The starting design was a nanobody that sat against a largely helical patch of Alba, a DNA/RNA-binding protein from the TACK group of archaea. All structures and outcomes here were computed, so each change in binding is a prediction and none is a measurement.

Target sequence: MSEEKQKKPAKEEKTSKPTQTNENIVLIGKKPIMNYVVACLTFFNSGAQKVVIKARGRAISRAVDTVELLRRAFVKDLQLKGISIGTEEVTRGEGQKTNVSTIEITVAK

Starting nanobody: QLQLVESGGGLVQAGGSMRLSCAASRNTVGYVMGWHRQAPGKQRELVAKIYMGATLYADSVKGRFTISRDNTKNTVYLQMNSLKVEDTAVYYCAAWDLDTNPDYWGQGTQVTVSS

Computed backbone of the complex, before any changes:
């Protein structure tokens, strides 16, 4: 009797593996915009000079919302150091691959 | 017509603590609230601001000062710890709508830190 009928599920581990330990990165998700503004302010209040706001797919507009609220309410002279856009290939369950648009917004005080 | 009245200033020894209060004449929900200070011969500078529970501090006061807000009392506080002589200034409460310059200022309260 074969025990090899088990289909191994793809383990989608929440990656927390940093490539660089010194980057101040805010990943935009589905929480209220103010949560991400607070994250940026936490970095700035800790002495950071730059923060990188990252988002993909439907979160891209929320990344822009985050930067603009940060500027309007807190840092009126916030410097936009750069915007990078791109595409990320992601693998779903059963090995399907999907392309998702990305943005990285770099801001400084 | 929003009126802001500061209180809690005075003389304090270096290393000491002091809490400033800013009473508003009406509801401040929706406003950015903040504290500025002006030392003799210097320009007024931002100390701290608060909006929807999020805060920002000047580098010179980080870790020593804490801004907080009680909307049920229409009051904003500045807790100042580990005070230095350099903190001597007139402290002003300010309020403004999002995207505007401060529209409302208090008259100020003196804080003097002696060595």
């Amino acid at each position: 009797m074969s025990e090899e009928k088990q289909k191994k599920p793809a383990k989608e581990e929440k990656t927390s593996k940093p490539t660089q330990t010194n980057e101040n990165i805010v990943l935009i998700g589905k929480k209220p915009i103010m949560n991400y503004v607070v994250a940026c302010l936490t970095f700035f209040n800790s002495g950071a000079q730059k923060v990188v706001i990252k988002a993909r797919g439907r979160a891209i507009s929320r990344a822009v919302d985050t930067v603009e609220l940060l500027r309007r309410a807190f840092v009126k002279d916030l410097q936009l150091k750069g915007i990078s856009i791109g595409t990320e290939e992601v693998t779903r369950g059963e090995g399907q691959k999907t392309n998702v648009s990305t943005i990285e917004i770099t801001v400084a005080k | 017509q929003l009126q802001l009245v500061e209180s809690g200033g005075g003389l304090v020894q270096a290393g000491g603590s002091m809490r400033l209060s800013c009473a508003a004449s009406r509801n401040t929900v929706g406003y950015v609230m903040g504290w500025h200070r002006q030392a003799p011969g210097k320009q007024r500078e931002l100390v701290a601001k608060i909006y929807m529970g999020a805060t920002l501090y000047a580098d010179s006061v980080k870790g020593r000062f804490t801004i907080s807000r009680d909307n049920t009392k229409n009051t904003v506080y500045l807790q100042m710890n580990s005070l230095k002589v350099e903190d001597t200034a007139v402290y002003y409460c300010a309020a403004w709508d999002l995207d505007t310059n401060p529209d409302y200022w208090g008259q100020g309260t003196q804080v003097t830190v002696s060595s």

Residues are numbered sequentially along each chain, without an antibody numbering scheme. Much of the interface came from the binder's CDR2, where K49, Y51, M52, A54 and L56 covered a nonpolar surface formed by the target's M34, L41, A73 and F74. The backbones of binder T55 and Y57 hydrogen-bonded to target N45, and the framework's K62 bonded to the backbone of target F44. V32 in CDR1 rested on target A73, while L98 and D99 in CDR3 met target R72. Each mutant was built on the incumbent, the best design so far, and compared with it.

V32I gave a predicted loss. The binder's valine had rested against target A73, and with isoleucine the nanobody could no longer be placed reliably. Isoleucine is just one carbon larger, which suggests little spare room at this contact.

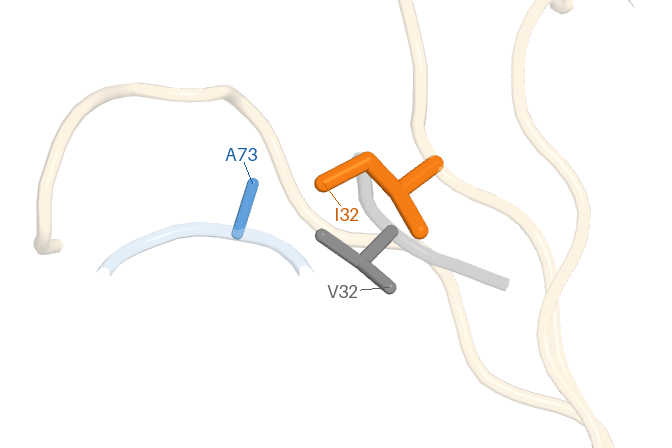
V32I beside target A73, with the old side chain in gray, the new one in orange and the target in blue. Each close-up shows one of several predicted models, with close polar atoms joined by dashes; the text goes by what most predictions agree on, which may be fewer bonds.

The predicted effect of L56V was negative. The binder's leucine had lain against target L41 and F74, whereas the mutant had no dependable binding position. Valine is also nonpolar, but it is shorter and may not reach both partners.

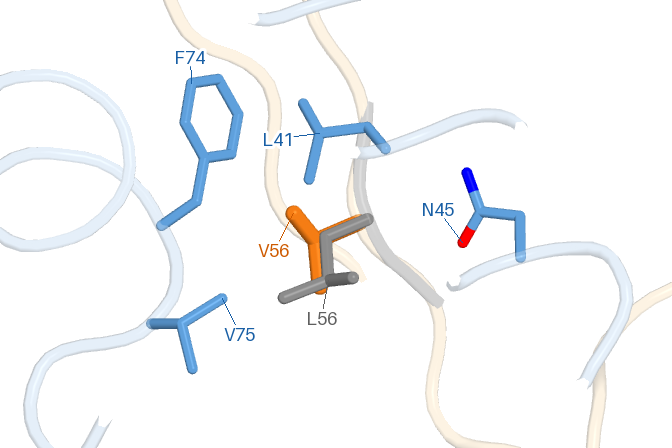
L56V, overlaid on the earlier pose, with target L41, N45, F74 and V75.

Y51L was predicted to destabilize the complex. The binder's tyrosine had spanned target M34, A73 and F74, and the model with leucine was too uncertain to read. A branched aliphatic side chain probably could not cover that surface as the flat ring had.

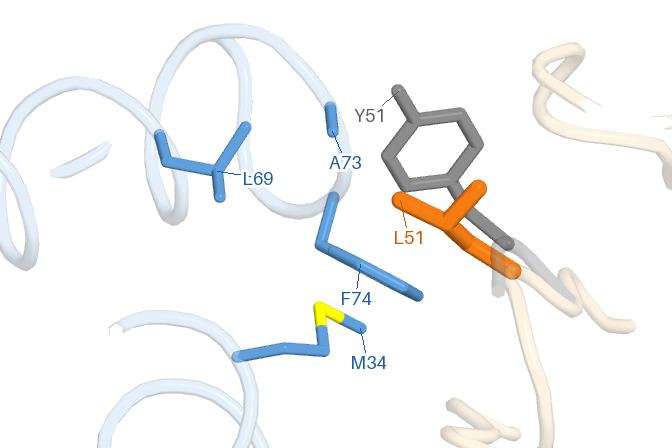
Y51L among target M34, L69, A73 and F74.

Swapping in a ring with K49F brought a predicted loss. The binder's lysine had done two jobs, leaning on target F74 and hydrogen-bonding to its backbone. The mutant's placement was unresolved, but a phenylalanine side chain cannot donate that bond, which may account for the result.

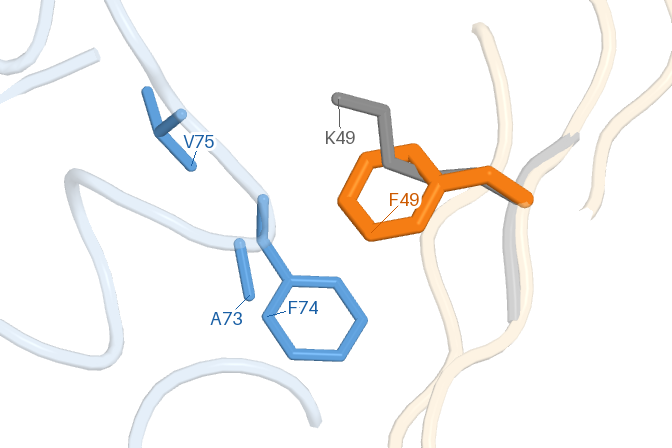
K49F, superimposed on the earlier pose, near target A73, F74 and V75.

For D99S, the predicted effect was negative. The binder's aspartate had formed a salt bridge with target R72, and no trustworthy arrangement emerged with serine. Serine is polar but neutral, so the missing charge is the likely cause.

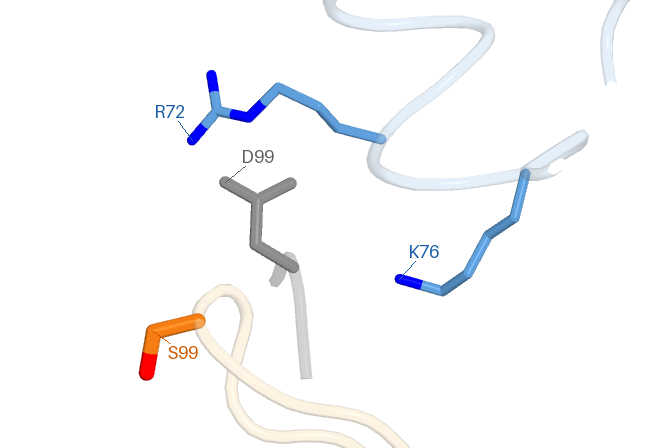
D99S, laid onto the earlier pose, with target R72 and K76.

Y57F left predicted binding about the same, and the starting design remained the incumbent. Both the old and the new residue hydrogen-bonded to target N45 through the binder's backbone, a contact that does not involve the tyrosine hydroxyl.

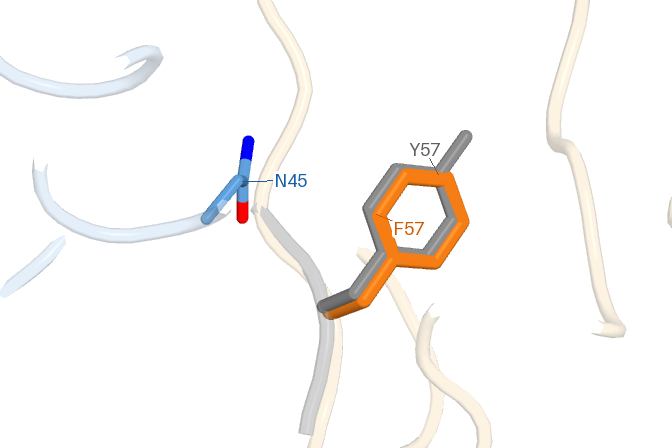
Y57F next to target N45.

K49L was predicted to destabilize the complex. Leucine might imitate the hydrocarbon stretch of lysine that lay against target F74, but it has no amine to bond with that residue's backbone. The mutant could not be positioned with confidence, and nonpolar bulk alone was apparently no substitute.

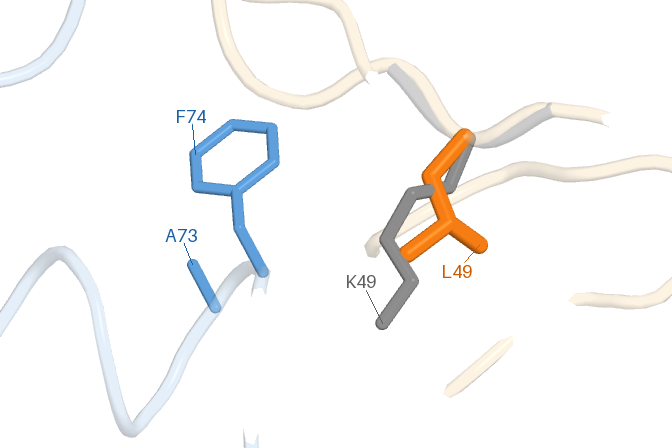
K49L, overlaid on the earlier pose, with target A73 and F74.

A predicted loss followed Y51W. Tyrosine's contacts with target M34, A73 and F74 gave way to an ill-defined complex. Tryptophan is aromatic too, so the site seems to be sensitive to size and shape as well as general chemical character.

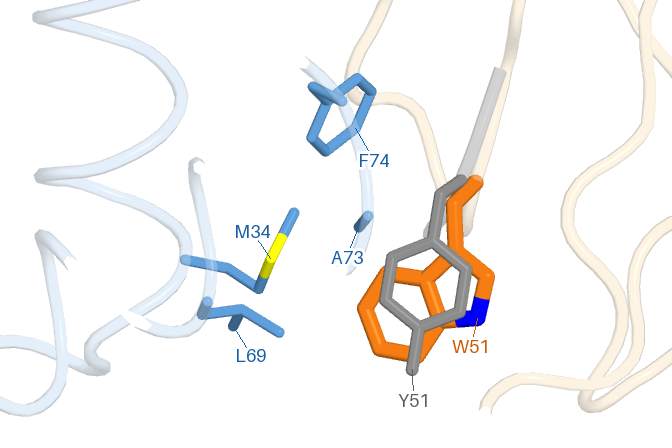
Y51W, set onto the earlier pose, among target M34, L69, A73 and F74.

L98E had a negative predicted effect. The binder's leucine had pressed against target R72 and A73. Glutamate could in principle pair with the arginine, but no reliable structure supported such a pairing. It may have given up useful nonpolar contact while adding a negative charge right beside the binder's own D99.

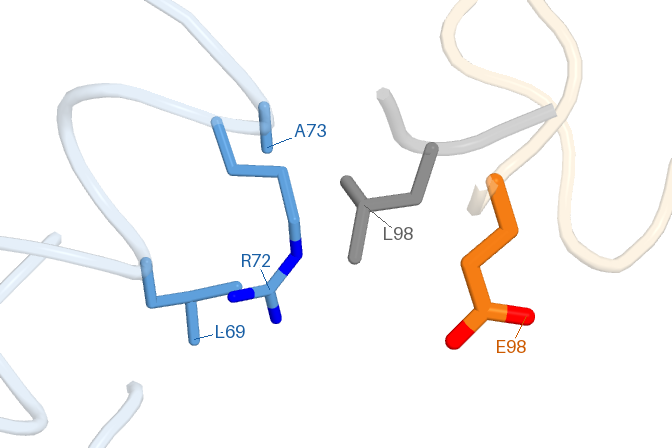
L98E with target L69, R72 and A73.

Y57S was essentially neutral for predicted binding and was not kept. Even with the whole ring gone, the binder's backbone still hydrogen-bonded to target N45. Together with Y57F, this illustrates how a residue that touches the target through its main chain can tolerate very different side chains.

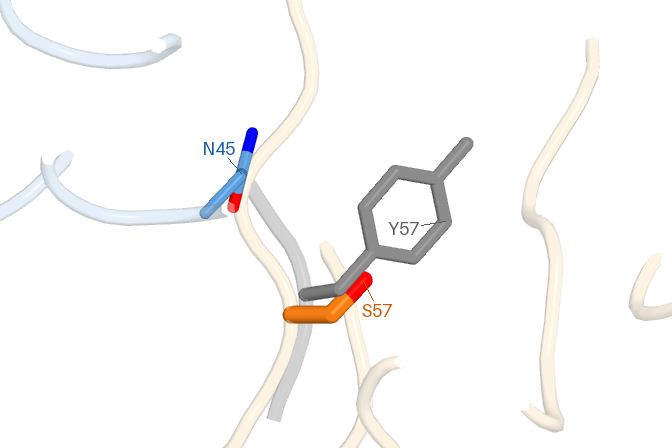
Y57S beside target N45.

K49G came out as a predicted loss. Glycine removed the side chain that had both touched target F74 and bonded to its backbone, and the binding mode became uncertain. Since glycine adds no bulk, crowding alone is unlikely to explain the losses at this position.

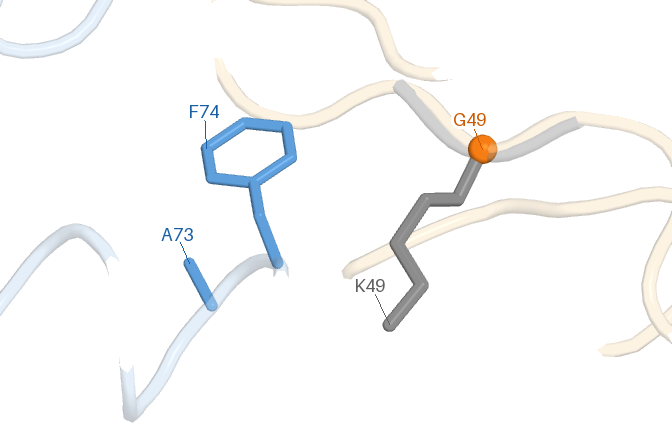
K49G, superimposed on the earlier pose, with target A73 and F74.

L56S was predicted to destabilize the complex. A small polar side chain replaced the leucine that had met target L41 and F74, and the model settled on no clear arrangement. A hydroxyl presumably had little to offer two hydrophobic partners.

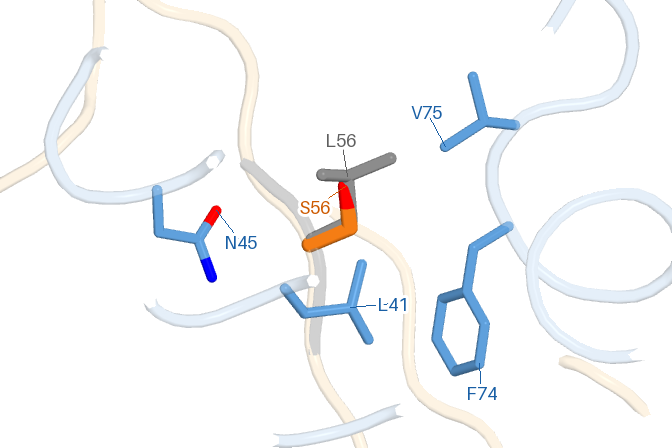
L56S, laid onto the earlier pose, near target L41, N45, F74 and V75.

With K49V, the predicted effect was negative. Valine has neither the reach nor the amine that lysine used at target F74, and its own contacts could not be established. Aromatic, aliphatic and absent side chains had now all fared worse, pointing to a need for lysine's long stem and polar tip.

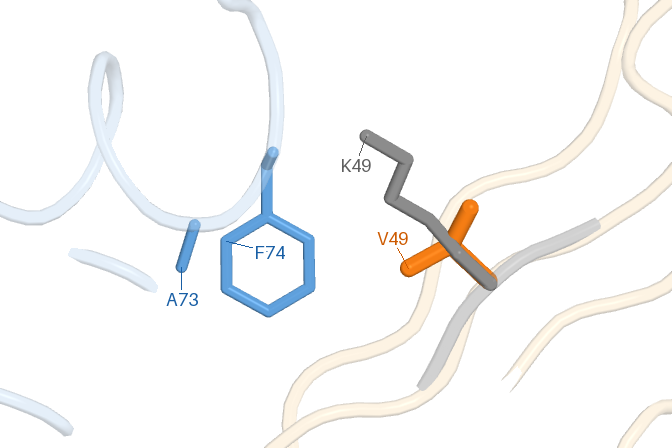
K49V, overlaid on the earlier pose, beside target A73 and F74.

W96D gave a predicted gain and became the incumbent. The tryptophan in the binder's CDR3 had only grazed K76, on a target loop, whereas aspartate formed a salt bridge with it. The benefit plausibly came from trading a large, underused ring for a small side chain whose charge complemented its neighbor.

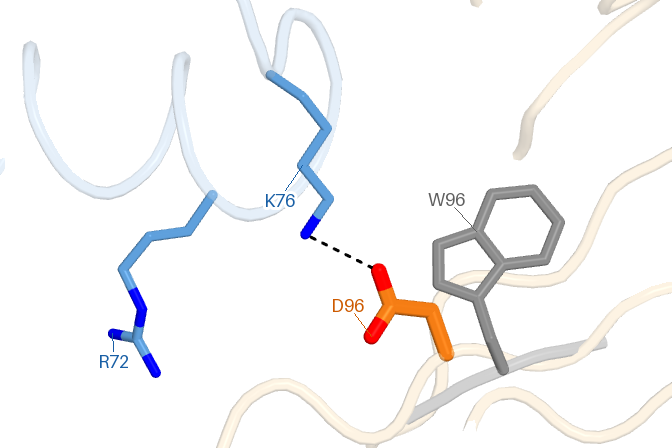
W96D with target R72 and K76.

L56G, made on the design carrying W96D, produced a large predicted loss. No side chain remained to fill leucine's place against target L41 and F74, and the nanobody lacked a convincing position. Valine, serine and glycine all shorten this residue, so the results agree with a need for enough nonpolar reach.

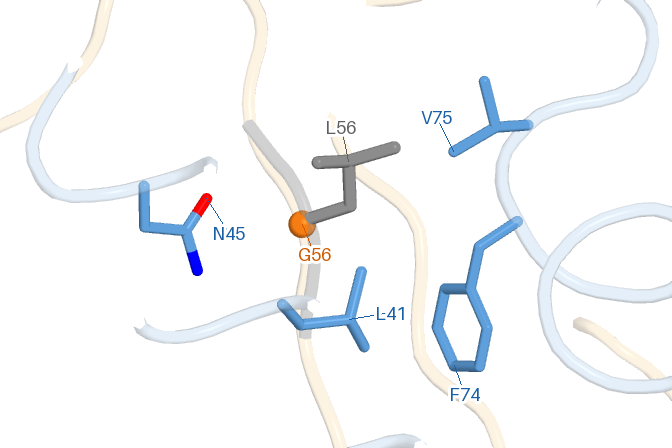
L56G, set onto the earlier pose, with target L41, N45, F74 and V75.

The predicted effect of Y51F was strongly negative. The swap removed only the hydroxyl from the ring that had covered target M34, A73 and F74, yet the complex could no longer be modelled with confidence. That hydroxyl had shown no hydrogen bond to the target, so the contacts do not explain the size of the loss.

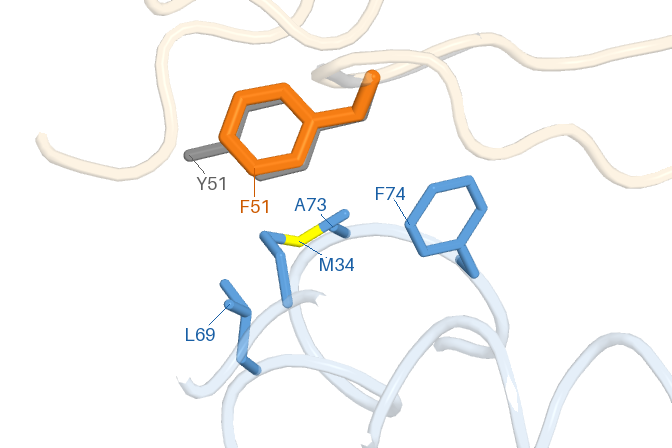
Y51F, superimposed on the earlier pose, among target M34, L69, A73 and F74.

P102K was predicted to stabilize the complex, and it joined W96D in the incumbent. Neither proline nor lysine at this CDR3 position touched the target consistently, so direct contacts offer no explanation. A change in the loop's flexibility or in the binder's overall charge is possible, but remains conjecture.

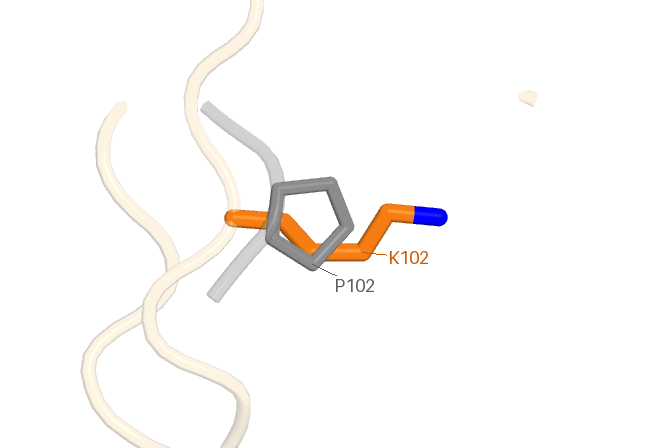
P102K on the binder, with no target residue near enough to draw.

V32P brought a large predicted gain and was carried forward with W96D and P102K. Proline rested on target A73, as valine had, while contacts shifted elsewhere. Binder D59 gained a hydrogen bond to target Q49, and binder D96 now nestled against target K76. Meanwhile, binder K49 lost its bond to the backbone of target F74, and binder L98 lost its contact with target A73. Proline is compact and restricts the backbone, so it may have shaped CDR1 and adjusted the nanobody's seating without the extra bulk of isoleucine.

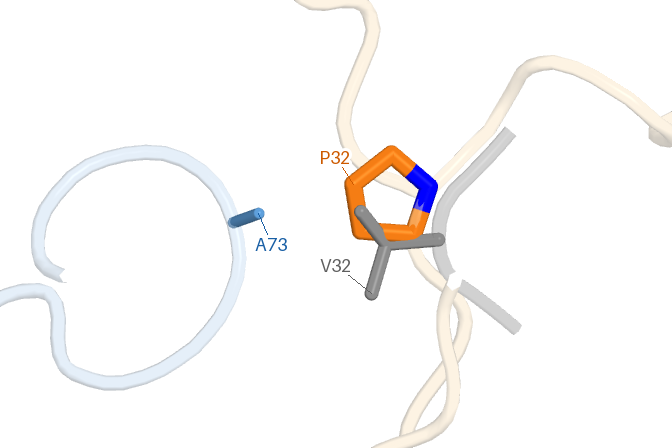
V32P against target A73.

The best design of the series was V32P/W96D/P102K, which showed a large predicted gain over the start and a confidently modelled interface.

Its sequence: QLQLVESGGGLVQAGGSMRLSCAASRNTVGYPMGWHRQAPGKQRELVAKIYMGATLYADSVKGRFTISRDNTKNTVYLQMNSLKVEDTAVYYCAADDLDTNKDYWGQGTQVTVSS

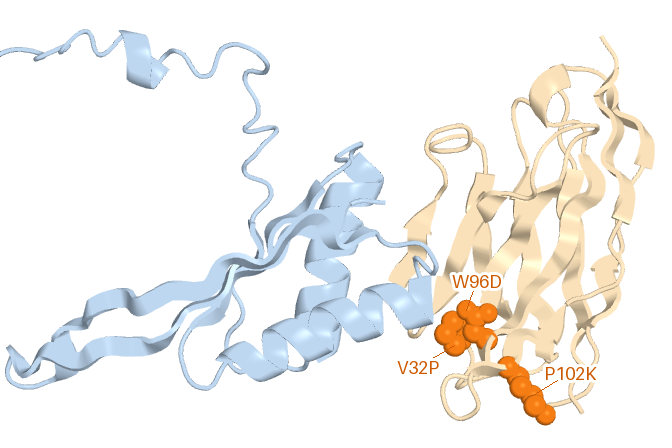
The whole final complex, with the target in pale blue, the binder in pale orange and the side chains of V32P/W96D/P102K as orange spheres.

Against this face of Alba, the predictions favor a closely fitted CDR2 over the target's M34, L41, A73 and F74. That means tyrosine at binder position 51, where even phenylalanine was a large predicted loss, and a nonpolar side chain with leucine's reach at 56. They also favor lysine at binder position 49, which in the best design lay against target A73 and F74 and hydrogen-bonded to the backbone of A73. Binder positions 55 and 57 met target N45 through their backbones, and 57 accepted either phenylalanine or serine.

Around that core, the predictions favor acidic side chains facing the target's basic ones. Binder D96 paired with target K76 and binder D59 with target K109 in the best design, although position 59 was never varied. Aspartate was also preferred to serine at binder position 99, though its starting salt bridge to target R72 was not among the final contacts. Elsewhere on the binder, the favored residues are a compact proline at 32 against target A73, leucine at 98 against target R72, and lysine at 102, for reasons the contacts leave open. The swaps to avoid, by these predictions, are those that shorten L56, strip K49 of its amine, replace Y51, put isoleucine at 32 or place an acid at 98.